The starting design was a largely helical minibinder of 91 residues, modelled against the protein component of ribonuclease P from Pseudomonadota. All structures and binding outcomes described here are computed predictions, with no measurements behind them.

Target sequence: MHALRFTKQAKLIKTDEFSSVFNFRKRIFAQFLAVHYQPNALARPRLGLVVGKKTAKSAVHRNYMRRVLREFFRLHQQSINPLDLVVRVQKKFNKKDFLAVVQEFDSLLKKVNQRTSLNSQQNNTNASPLKGNQPL

Starting binder sequence: DDDFFDFDDFFRESMSERRRRRFFRRFRRWLRRFARRNPDLKGELGYLYDVASEGDEDIAYDFLDAFYDVTEVSDEFYDEFLRFLRRFLRQ

Computed backbone of the complex, before any changes:
Amino acid sequence: MHALRFTKQAKLIKTDEFSSVFNFRKRIFAQFLAVHYQPNALARPRLGLVVGKKTAKSAVHRNYMRRVLREFFRLHQQSINPLDLVVRVQKKFNKKDFLAVVQEFDSLLKKVNQRTSLNSQQNNTNASPLKGNQPL
Amino acid sequence: DDDFFDFDDFFRESMSERRRRRFFRRFRRWLRRFARRNPDLKGELGYLYDVASEGDEDIAYDFLDAFYDVTEVSDEFYDEFLRFLRRFLRQ
């Protein structure tokens, strides 16, 4: 498996429990995107993309938006904590919005990383920026 | 396209077509009862009801999108839905 390649293992299609897609209570909203997340027991992030007909009636346009977000995830997945992510497109975007959307997605993923274990542990231990995982 | 997450495949793999149709039938009945108790949400719940009524292969994307939109405006809906879901899955 290629490290930066988006694969079925990075997708959510193999969950064993029907209810799992409904358990994404933790979320962050922005202009174009909403990111829902929950920790997983894997060593990698997984992604589901949701683009409804309410957002864009044309299937060609929905596929464009999914491809933009999927490619961004593929290129950055090694920097994402081991979370299951559901990313929903709330507002239709096109090529002129491309830079704004990828900047927004980047910002959202950084916030999700901050709110999950590594950044919370650093903030919880002390105010010193030197405190990482020192004991090897 | 095997690089996209396909929620329709998830629905097919996680339960039979017969059980999936039963889920949406019972969900619509439950949603109508919830909507009667929550008239201020008529617009949001109406769209979700319409999506749940279509019953086609593309339903999972539109359903999840509409579902999470409602959870954005109503924690009560979310809590009660999860109880409905647990009850459904026990059958």
């Amino acid at each position: 498996m290629h490290a930066l390649r988006f694969t079925k293992q990075a997708k959510l299609i193999k969950t064993d429990e029907f209810s799992s897609v409904f358990n994404f209570r933790k979320r962050i909203f922005a202009q174009f995107l909403a990111v829902h997340y929950q920790p997983n027991a894997l060593a990698r992030p997984r992604l589901g993309l949701v683009v409804g007909k309410k957002t864009a009636k044309s299937a060609v346009h929905r596929n464009y938006m999914r491809r933009v977000l999927r490619e961004f995830f593929r290129l950055h997945q090694q920097s994402i904590n081991p979370l299951d992510l559901v990313v929903r497109v709330q507002k239709k975007f096109n090529k002129k919005d491309f830079l704004a959307v990828v900047q927004e997605f980047d910002s959202l993923l950084k916030k999700v990383n901050q709110r999950t274990s590594l950044n919370s542990q650093q903030n919880n231990t002390n105010a010193s920026p030197l405190k990482g995982n020192q004991p090897l | 396209d095997d690089d996209f997450f396909d929620f329709d495949d998830f629905f097919r793999e996680s339960m039979s077509e017969r059980r999936r149709r039963r889920f949406f039938r019972r969900f619509r009945r439950w949603l109508r009862r919830f909507a009667r108790r929550n008239p201020d949400l008529k617009g949001e719940l109406g769209y979700l009801y319409d999506v749940a009524s279509e019953g086609d292969e593309d339903i999972a994307y539109d359903f999840l999108d509409a579902f999470y939109d409602v959870t954005e405006v109503s924690d009560e809906f979310y809590d009660e839905f999860l109880r409905f879901l647990r009850r459904f899955l026990r059958q």

The binder's first, second, fourth and fifth helices gathered hydrophobic side chains around target Phe18, Val21 and Phe22. Its N-terminal loop lay near target Gly48 and Arg70, while its acidic residues paired with target Arg25, Lys53, Lys54 and Arg88.

Trial 1 introduced F5W/L82Q. Binder Phe5 had rested on target Leu12 and Gly48, while binder Leu82 only grazed target Phe22, Asn23 and Arg25. The variant was predicted to engage the target much less tightly than the starting design. No reliable pose emerged; tryptophan may have been too bulky, or glutamine too polar.

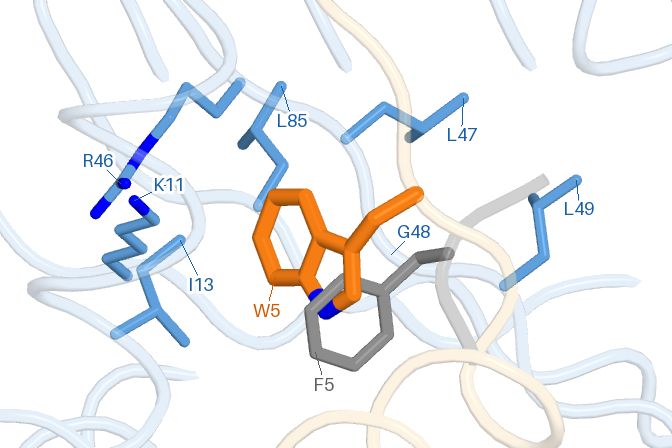
F5W near target Arg46, Leu47 and Gly48, with old side chains gray, new ones orange and target residues blue. Each close-up shows one of several predicted models, with close polar atoms joined by dashes; some don't hold up in repeat predictions, and the text doesn't count them.

Trial 2, F23V/F63S, replaced binder rings that touched target Phe18 and Phe22, respectively. With these mutations, the binder was expected to bind far less tightly. Its placement was uncertain, plausibly because smaller side chains left gaps around the target's rings.

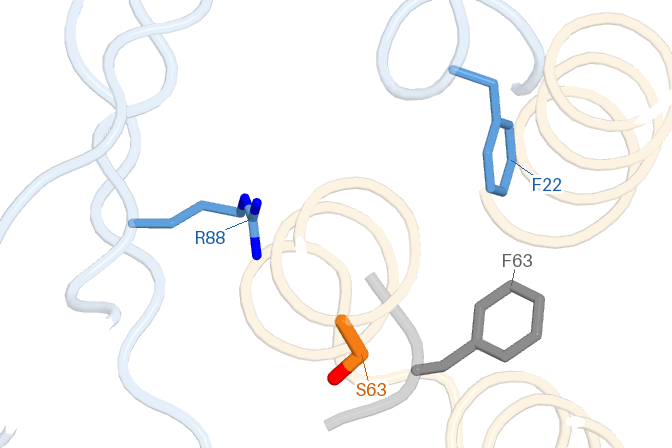
F63S overlaid on the earlier pose, with target Phe22 and Arg88.

Trial 3 made D3T/F81Y. Binder Asp3 had no stable partner, and binder Phe81 lay against target Phe22. The pair probably left the binder holding the target less tightly, according to the prediction. Thr3 reached target Arg44 and Phe73 and formed a backbone hydrogen bond with target Leu47, while Tyr81 stayed on target Phe22. These contacts did not explain the decline.

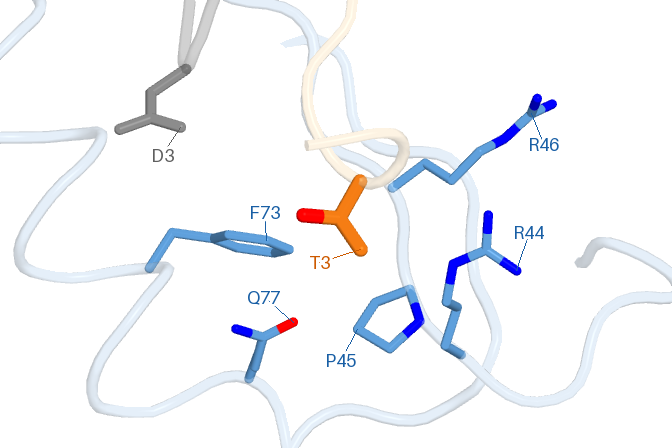
D3T near target Arg44, Phe73 and Gln77, with the old binder overlaid on the new pose.

Trial 4 combined F11M/T71F/F81Y. Binder Phe11 and Phe81 had touched target Phe18 and Phe22, respectively, and binder Thr71 had hydrogen-bonded to target Arg27. For this variant, predicted binding deteriorated sharply. Met11 and Tyr81 kept their partners, but Phe71 traded hydrogen bonding for packing on target Phe24, Arg25 and Arg27. Binder Ser14 and Phe23 also left target Phe18, suggesting a loosened hydrophobic cluster.

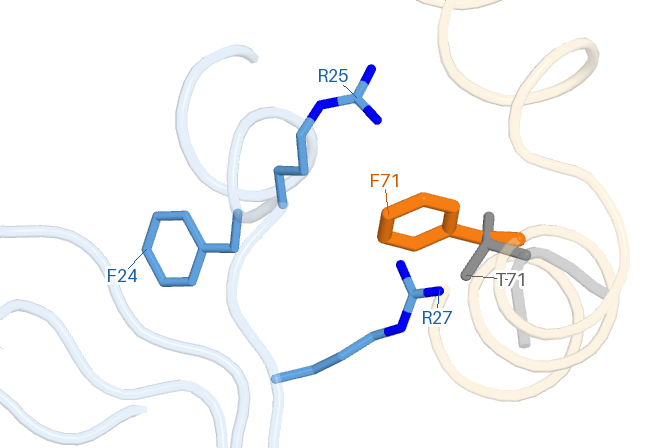
T71F beside target Phe24, Arg25 and Arg27.

Trial 5, D1E/F5V/D6L, changed two binder aspartates without steady contacts, along with the ring on target Leu12 and Gly48. This binder was predicted to engage the target much less tightly than the best design so far, still the starting sequence. Without a dependable pose, the cause remained unclear.

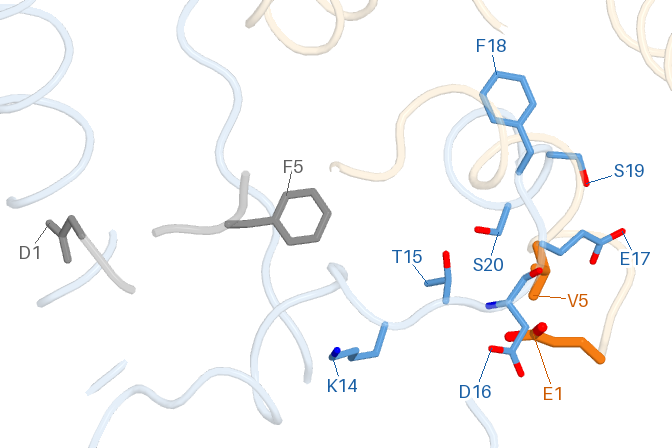
F5V and D1E overlaid on the earlier pose, with target Lys14 through Ser20.

Trial 6 paired D3S/F5I, again replacing the binder's unengaged Asp3 and its Phe5 on target Leu12 and Gly48. With these, the binder was expected to bind more tightly, and it became the best design so far. Both new residues formed backbone hydrogen bonds with target Leu47. Ser3 also touched target Phe73 and hydrogen-bonded to target Gln77, while Ile5 lay on target Arg46 and Leu47. The loop apparently paired with the target's strand, although neither mutation could be credited alone.

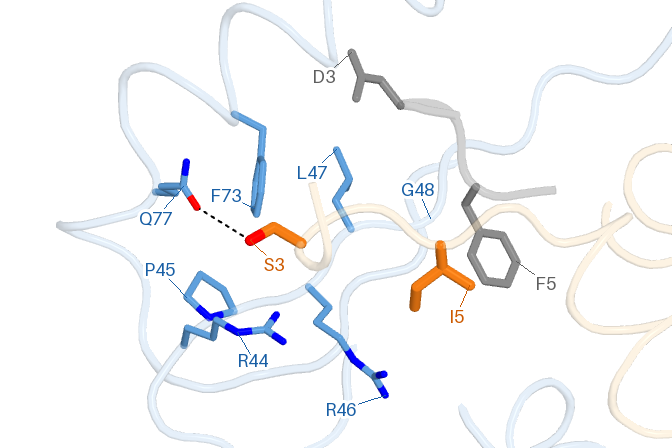
F5I and D3S beside target Arg46, Leu47, Phe73 and Gln77.

Trial 7 added S14V/Y61D to that design, where binder Ser14 touched target Phe18 and binder Tyr61 touched target Val50. The computed result was a much weaker hold on the target. No convincing pose was found, perhaps because aspartate put a charge beside a nonpolar surface.

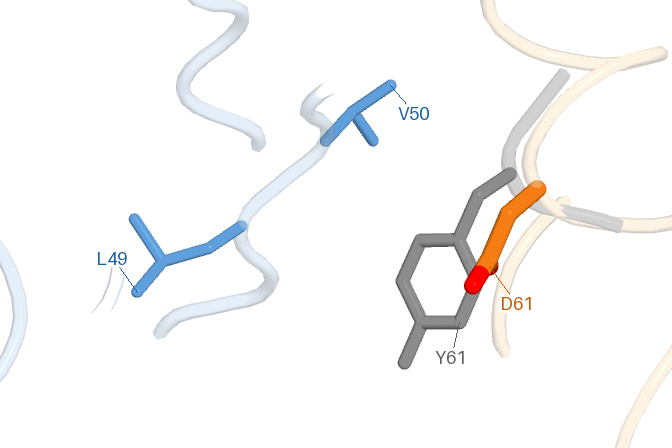
Y61D overlaid on the earlier pose, with target Leu49 and Val50.

Trial 8 made F10W/D79N. Binder Phe10 had contacted target Glu17, Phe18 and Val21, and binder Asp79 had formed a salt bridge with target Arg25. For this variant, predicted binding declined. Trp10 spread across target Ile13, Phe18, Val21 and Phe22, but neutral Asn79 lost its partner, and binder Tyr68 and Thr71 lost hydrogen bonds. The broader ring apparently did not make up for these losses.

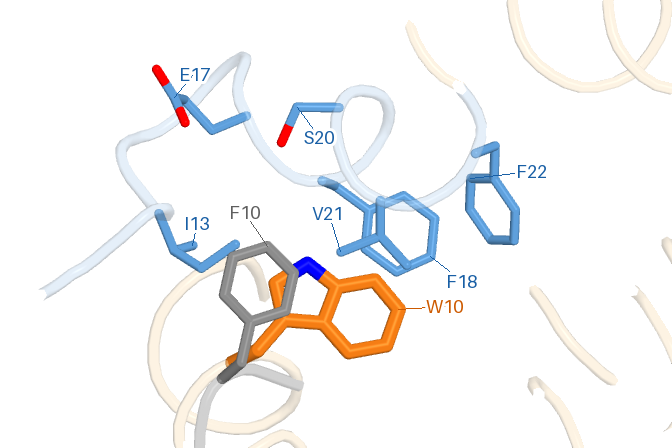
F10W among target Ile13, Phe18, Val21 and Phe22.

Trial 9 combined F23Y/D62N/L82F. Binder Phe23 had touched target Phe18, binder Asp62 had made hydrogen-bond and ionic contacts with target Lys53, and binder Leu82 had skimmed target Phe22. The variant was predicted to engage the target far less tightly than the best design so far. The pose moved: Phe82 settled on target Phe22, but Tyr23 disengaged and Asn62 only brushed target Lys53. Losing the charge pair may have contributed.

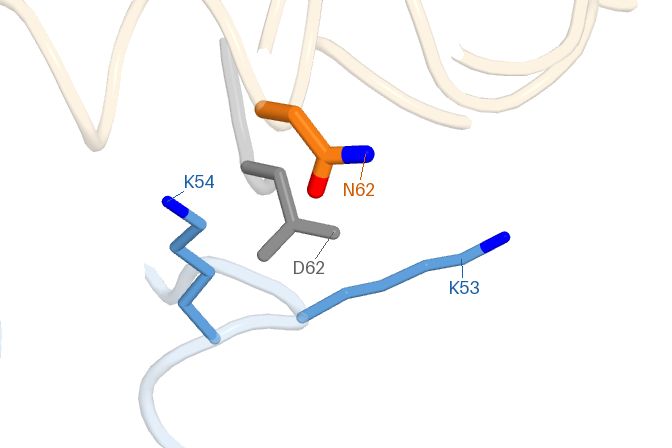
D62N near target Lys53 and Lys54, with the old binder overlaid on the new pose.

Trial 10 introduced F4Y/F81N. Binder Phe4 had nestled against target Leu47, Arg70 and Phe73, and binder Phe81 against target Phe22. With this pair, the binder was expected to bind much less tightly. It had no well-defined pose, possibly because both mutations brought polar groups into nonpolar contacts.

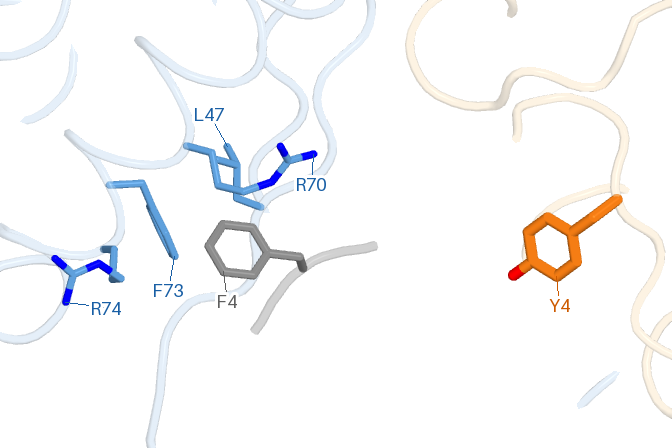
F4Y overlaid on the earlier pose, with target Leu47, Arg70 and Phe73.

Trial 11, S14W/F23Y, enlarged two binder residues that touched target Phe18. In the prediction, this left the binder much more weakly bound. The complex could not be placed reliably, and crowding around that target ring was one possible cause.

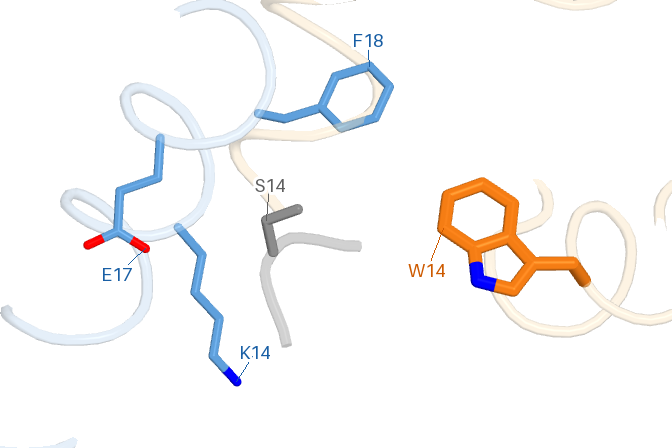
S14W overlaid on the earlier pose, with target Lys14, Glu17 and Phe18.

Trial 12 made S14T/Y61F/L64N. Binder Ser14 had touched target Phe18, binder Tyr61 target Val50, and binder Leu64 target Val21 and Phe22. For this variant, computed binding fell steeply. No trustworthy pose resulted; asparagine facing the hydrophobic patch was a plausible but untested culprit.

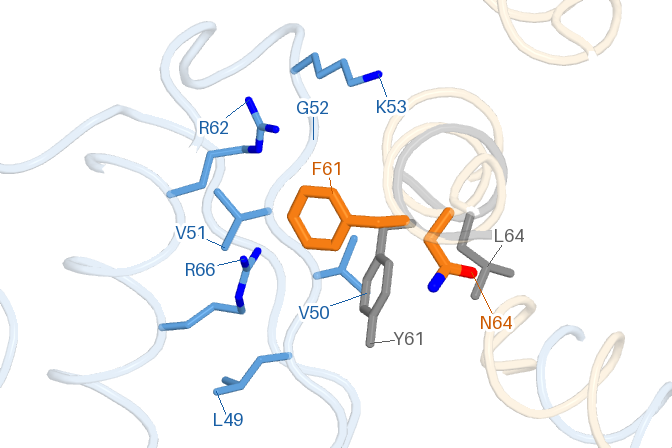
Y61F and L64N overlaid on the earlier pose, with target Leu49, Val50 and Arg66.

Trial 13 combined F4Q/S14V/L82M. Binder Phe4 had lain on target Leu47, Arg70 and Phe73, binder Ser14 on target Phe18, and binder Leu82 loosely by target Phe22. The variant was predicted to engage the target much less tightly than the best design so far. Val14 and Met82 roughly preserved the old contacts. Gln4 hydrogen-bonded to target Arg70 but abandoned the other two partners, and binder Ser3 released target Gln77, suggesting that the ring had steadied the loop.

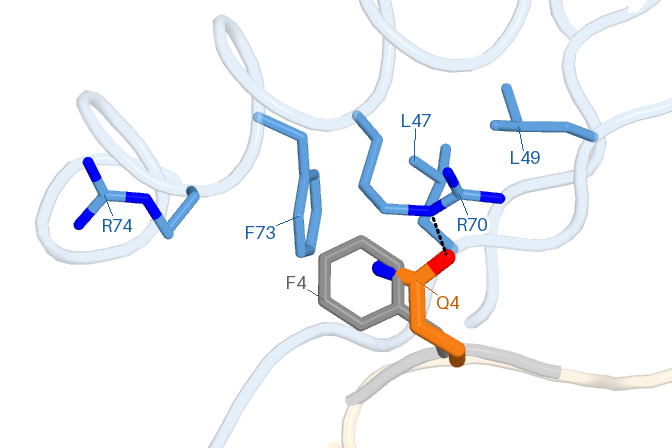
F4Q beside target Leu47, Arg70 and Phe73.

Trial 14 paired F23Y/L85D. Binder Phe23 had contacted target Phe18, and binder Leu85 had covered target Phe18, Ser19 and Phe22. With these mutations, the binder was expected to bind far less tightly. The pose was unresolved, consistent with the cost of burying a carboxylate against aromatic rings.

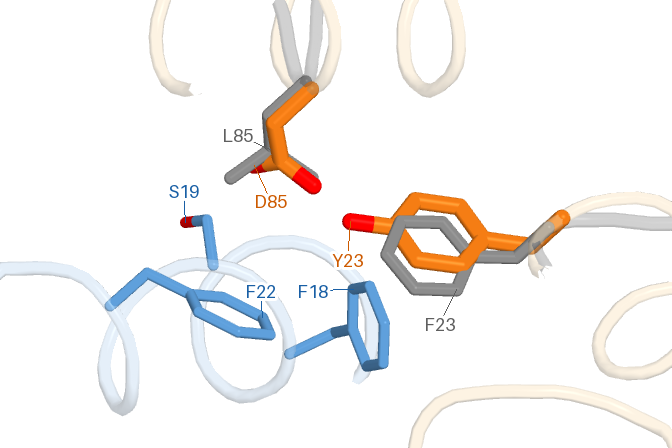
L85D and F23Y overlaid on the earlier pose, with target Phe18, Ser19 and Phe22.

Trial 15, F11Q/E72Q, replaced binder residues resting on target Phe18 and Phe29, respectively. The predicted effect was a far looser association. The binder shifted, neither glutamine held a steady contact, and binder Leu85 left target Phe18. Removing a ring from that cluster may have unseated it.

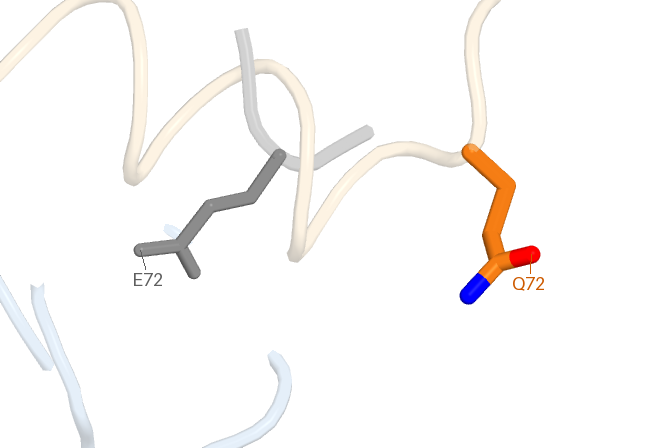
E72Q with the old binder overlaid on the new pose and no target residue close enough to draw.

Trial 16 introduced D2E/D69E/Y78I. Binder Asp2 had made a backbone hydrogen bond with target Arg44, and binder Asp69 salt bridges with target Lys54 and Arg88. Binder Tyr78 had hydrogen-bonded to the backbone of target Phe22 and leaned on target Arg25. For this variant, predicted binding improved, making it the best design so far. Glu2 added a salt bridge to target Arg44, Glu69 kept the one to target Lys54 while packing on target Arg88, and Ile78 stayed against target Arg25. Binder Phe10, Leu64 and Tyr68 gained packing on target Phe22, Val50 and Val86, respectively. Longer acidic reach and closer packing may together have outweighed the polar contacts lost.

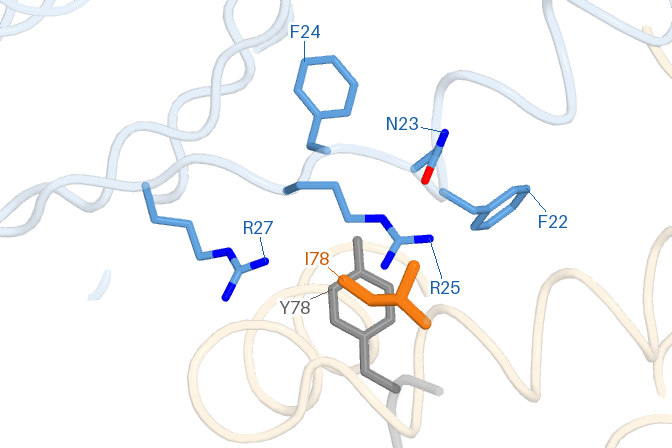
Y78I beside target Phe22, Phe24 and Arg25.

Trial 17 added E13F/D65N/E72D to that design. Binder Glu13 had touched target Lys11 and Ile13, binder Asp65 and Glu72 had both paired with target Arg88, and Glu72 had also contacted target Phe29 and His36. The variant was predicted to engage the target about as tightly as the best design so far, and was not carried forward. Phe13 made only glancing contacts and Asn65 lost its salt bridge, but Asp72 bridged target Arg27 as well as Arg88. Gains and losses may have cancelled.

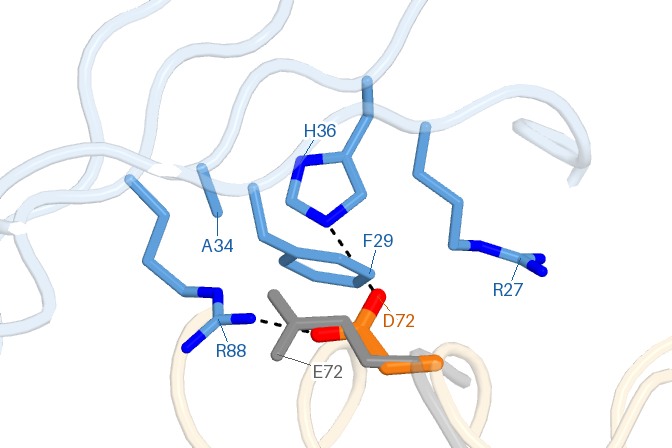
E72D among target Arg27, Phe29, His36 and Arg88.

The best design overall came from trial 16 and carried D2E/D3S/F5I/D69E/Y78I. It had a confidently modelled interface and was predicted to bind much more tightly than the start.

Final binder sequence: DESFIDFDDFFRESMSERRRRRFFRRFRRWLRRFARRNPDLKGELGYLYDVASEGDEDIAYDFLDAFYEVTEVSDEFIDEFLRFLRRFLRQ

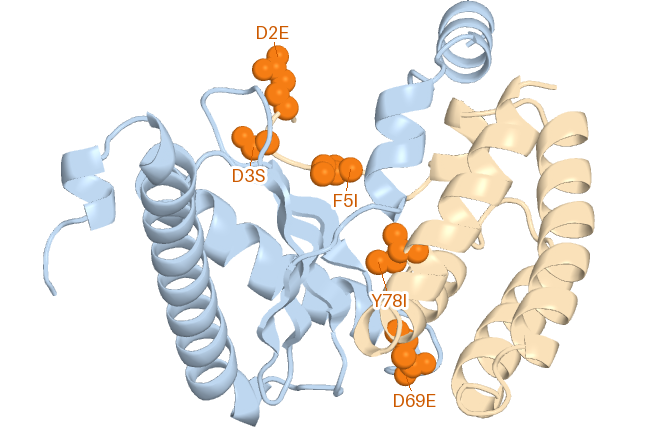
The final complex, with the target pale blue, the binder pale orange and side chains that differ from the start as orange spheres.

Because mutations always came in groups, the preferences at single positions remained inferences. The predictions favored a hydrophobic cover for target Phe18, Val21 and Phe22, supplied by binder Phe10, Phe11, Phe23, Phe63, Leu64, Phe81 and Leu85 or their close packing together, with a small serine at binder position 14. They also favored an N-terminal loop hydrogen-bonded to the backbone of target Leu47, with binder Ser3 and Ile5 flanking an aromatic Phe4. Around these patches, binder acids at positions 2, 62, 69, 72 and 79 complemented target Arg44, Lys53, Lys54, Arg88 and Arg25, respectively. The changes to avoid, on these predictions, were polar or charged replacements in the hydrophobic cover, larger residues at binder position 14, replacement of binder Phe4 or Phe23, and loss of the charges facing target Lys53 and Arg25.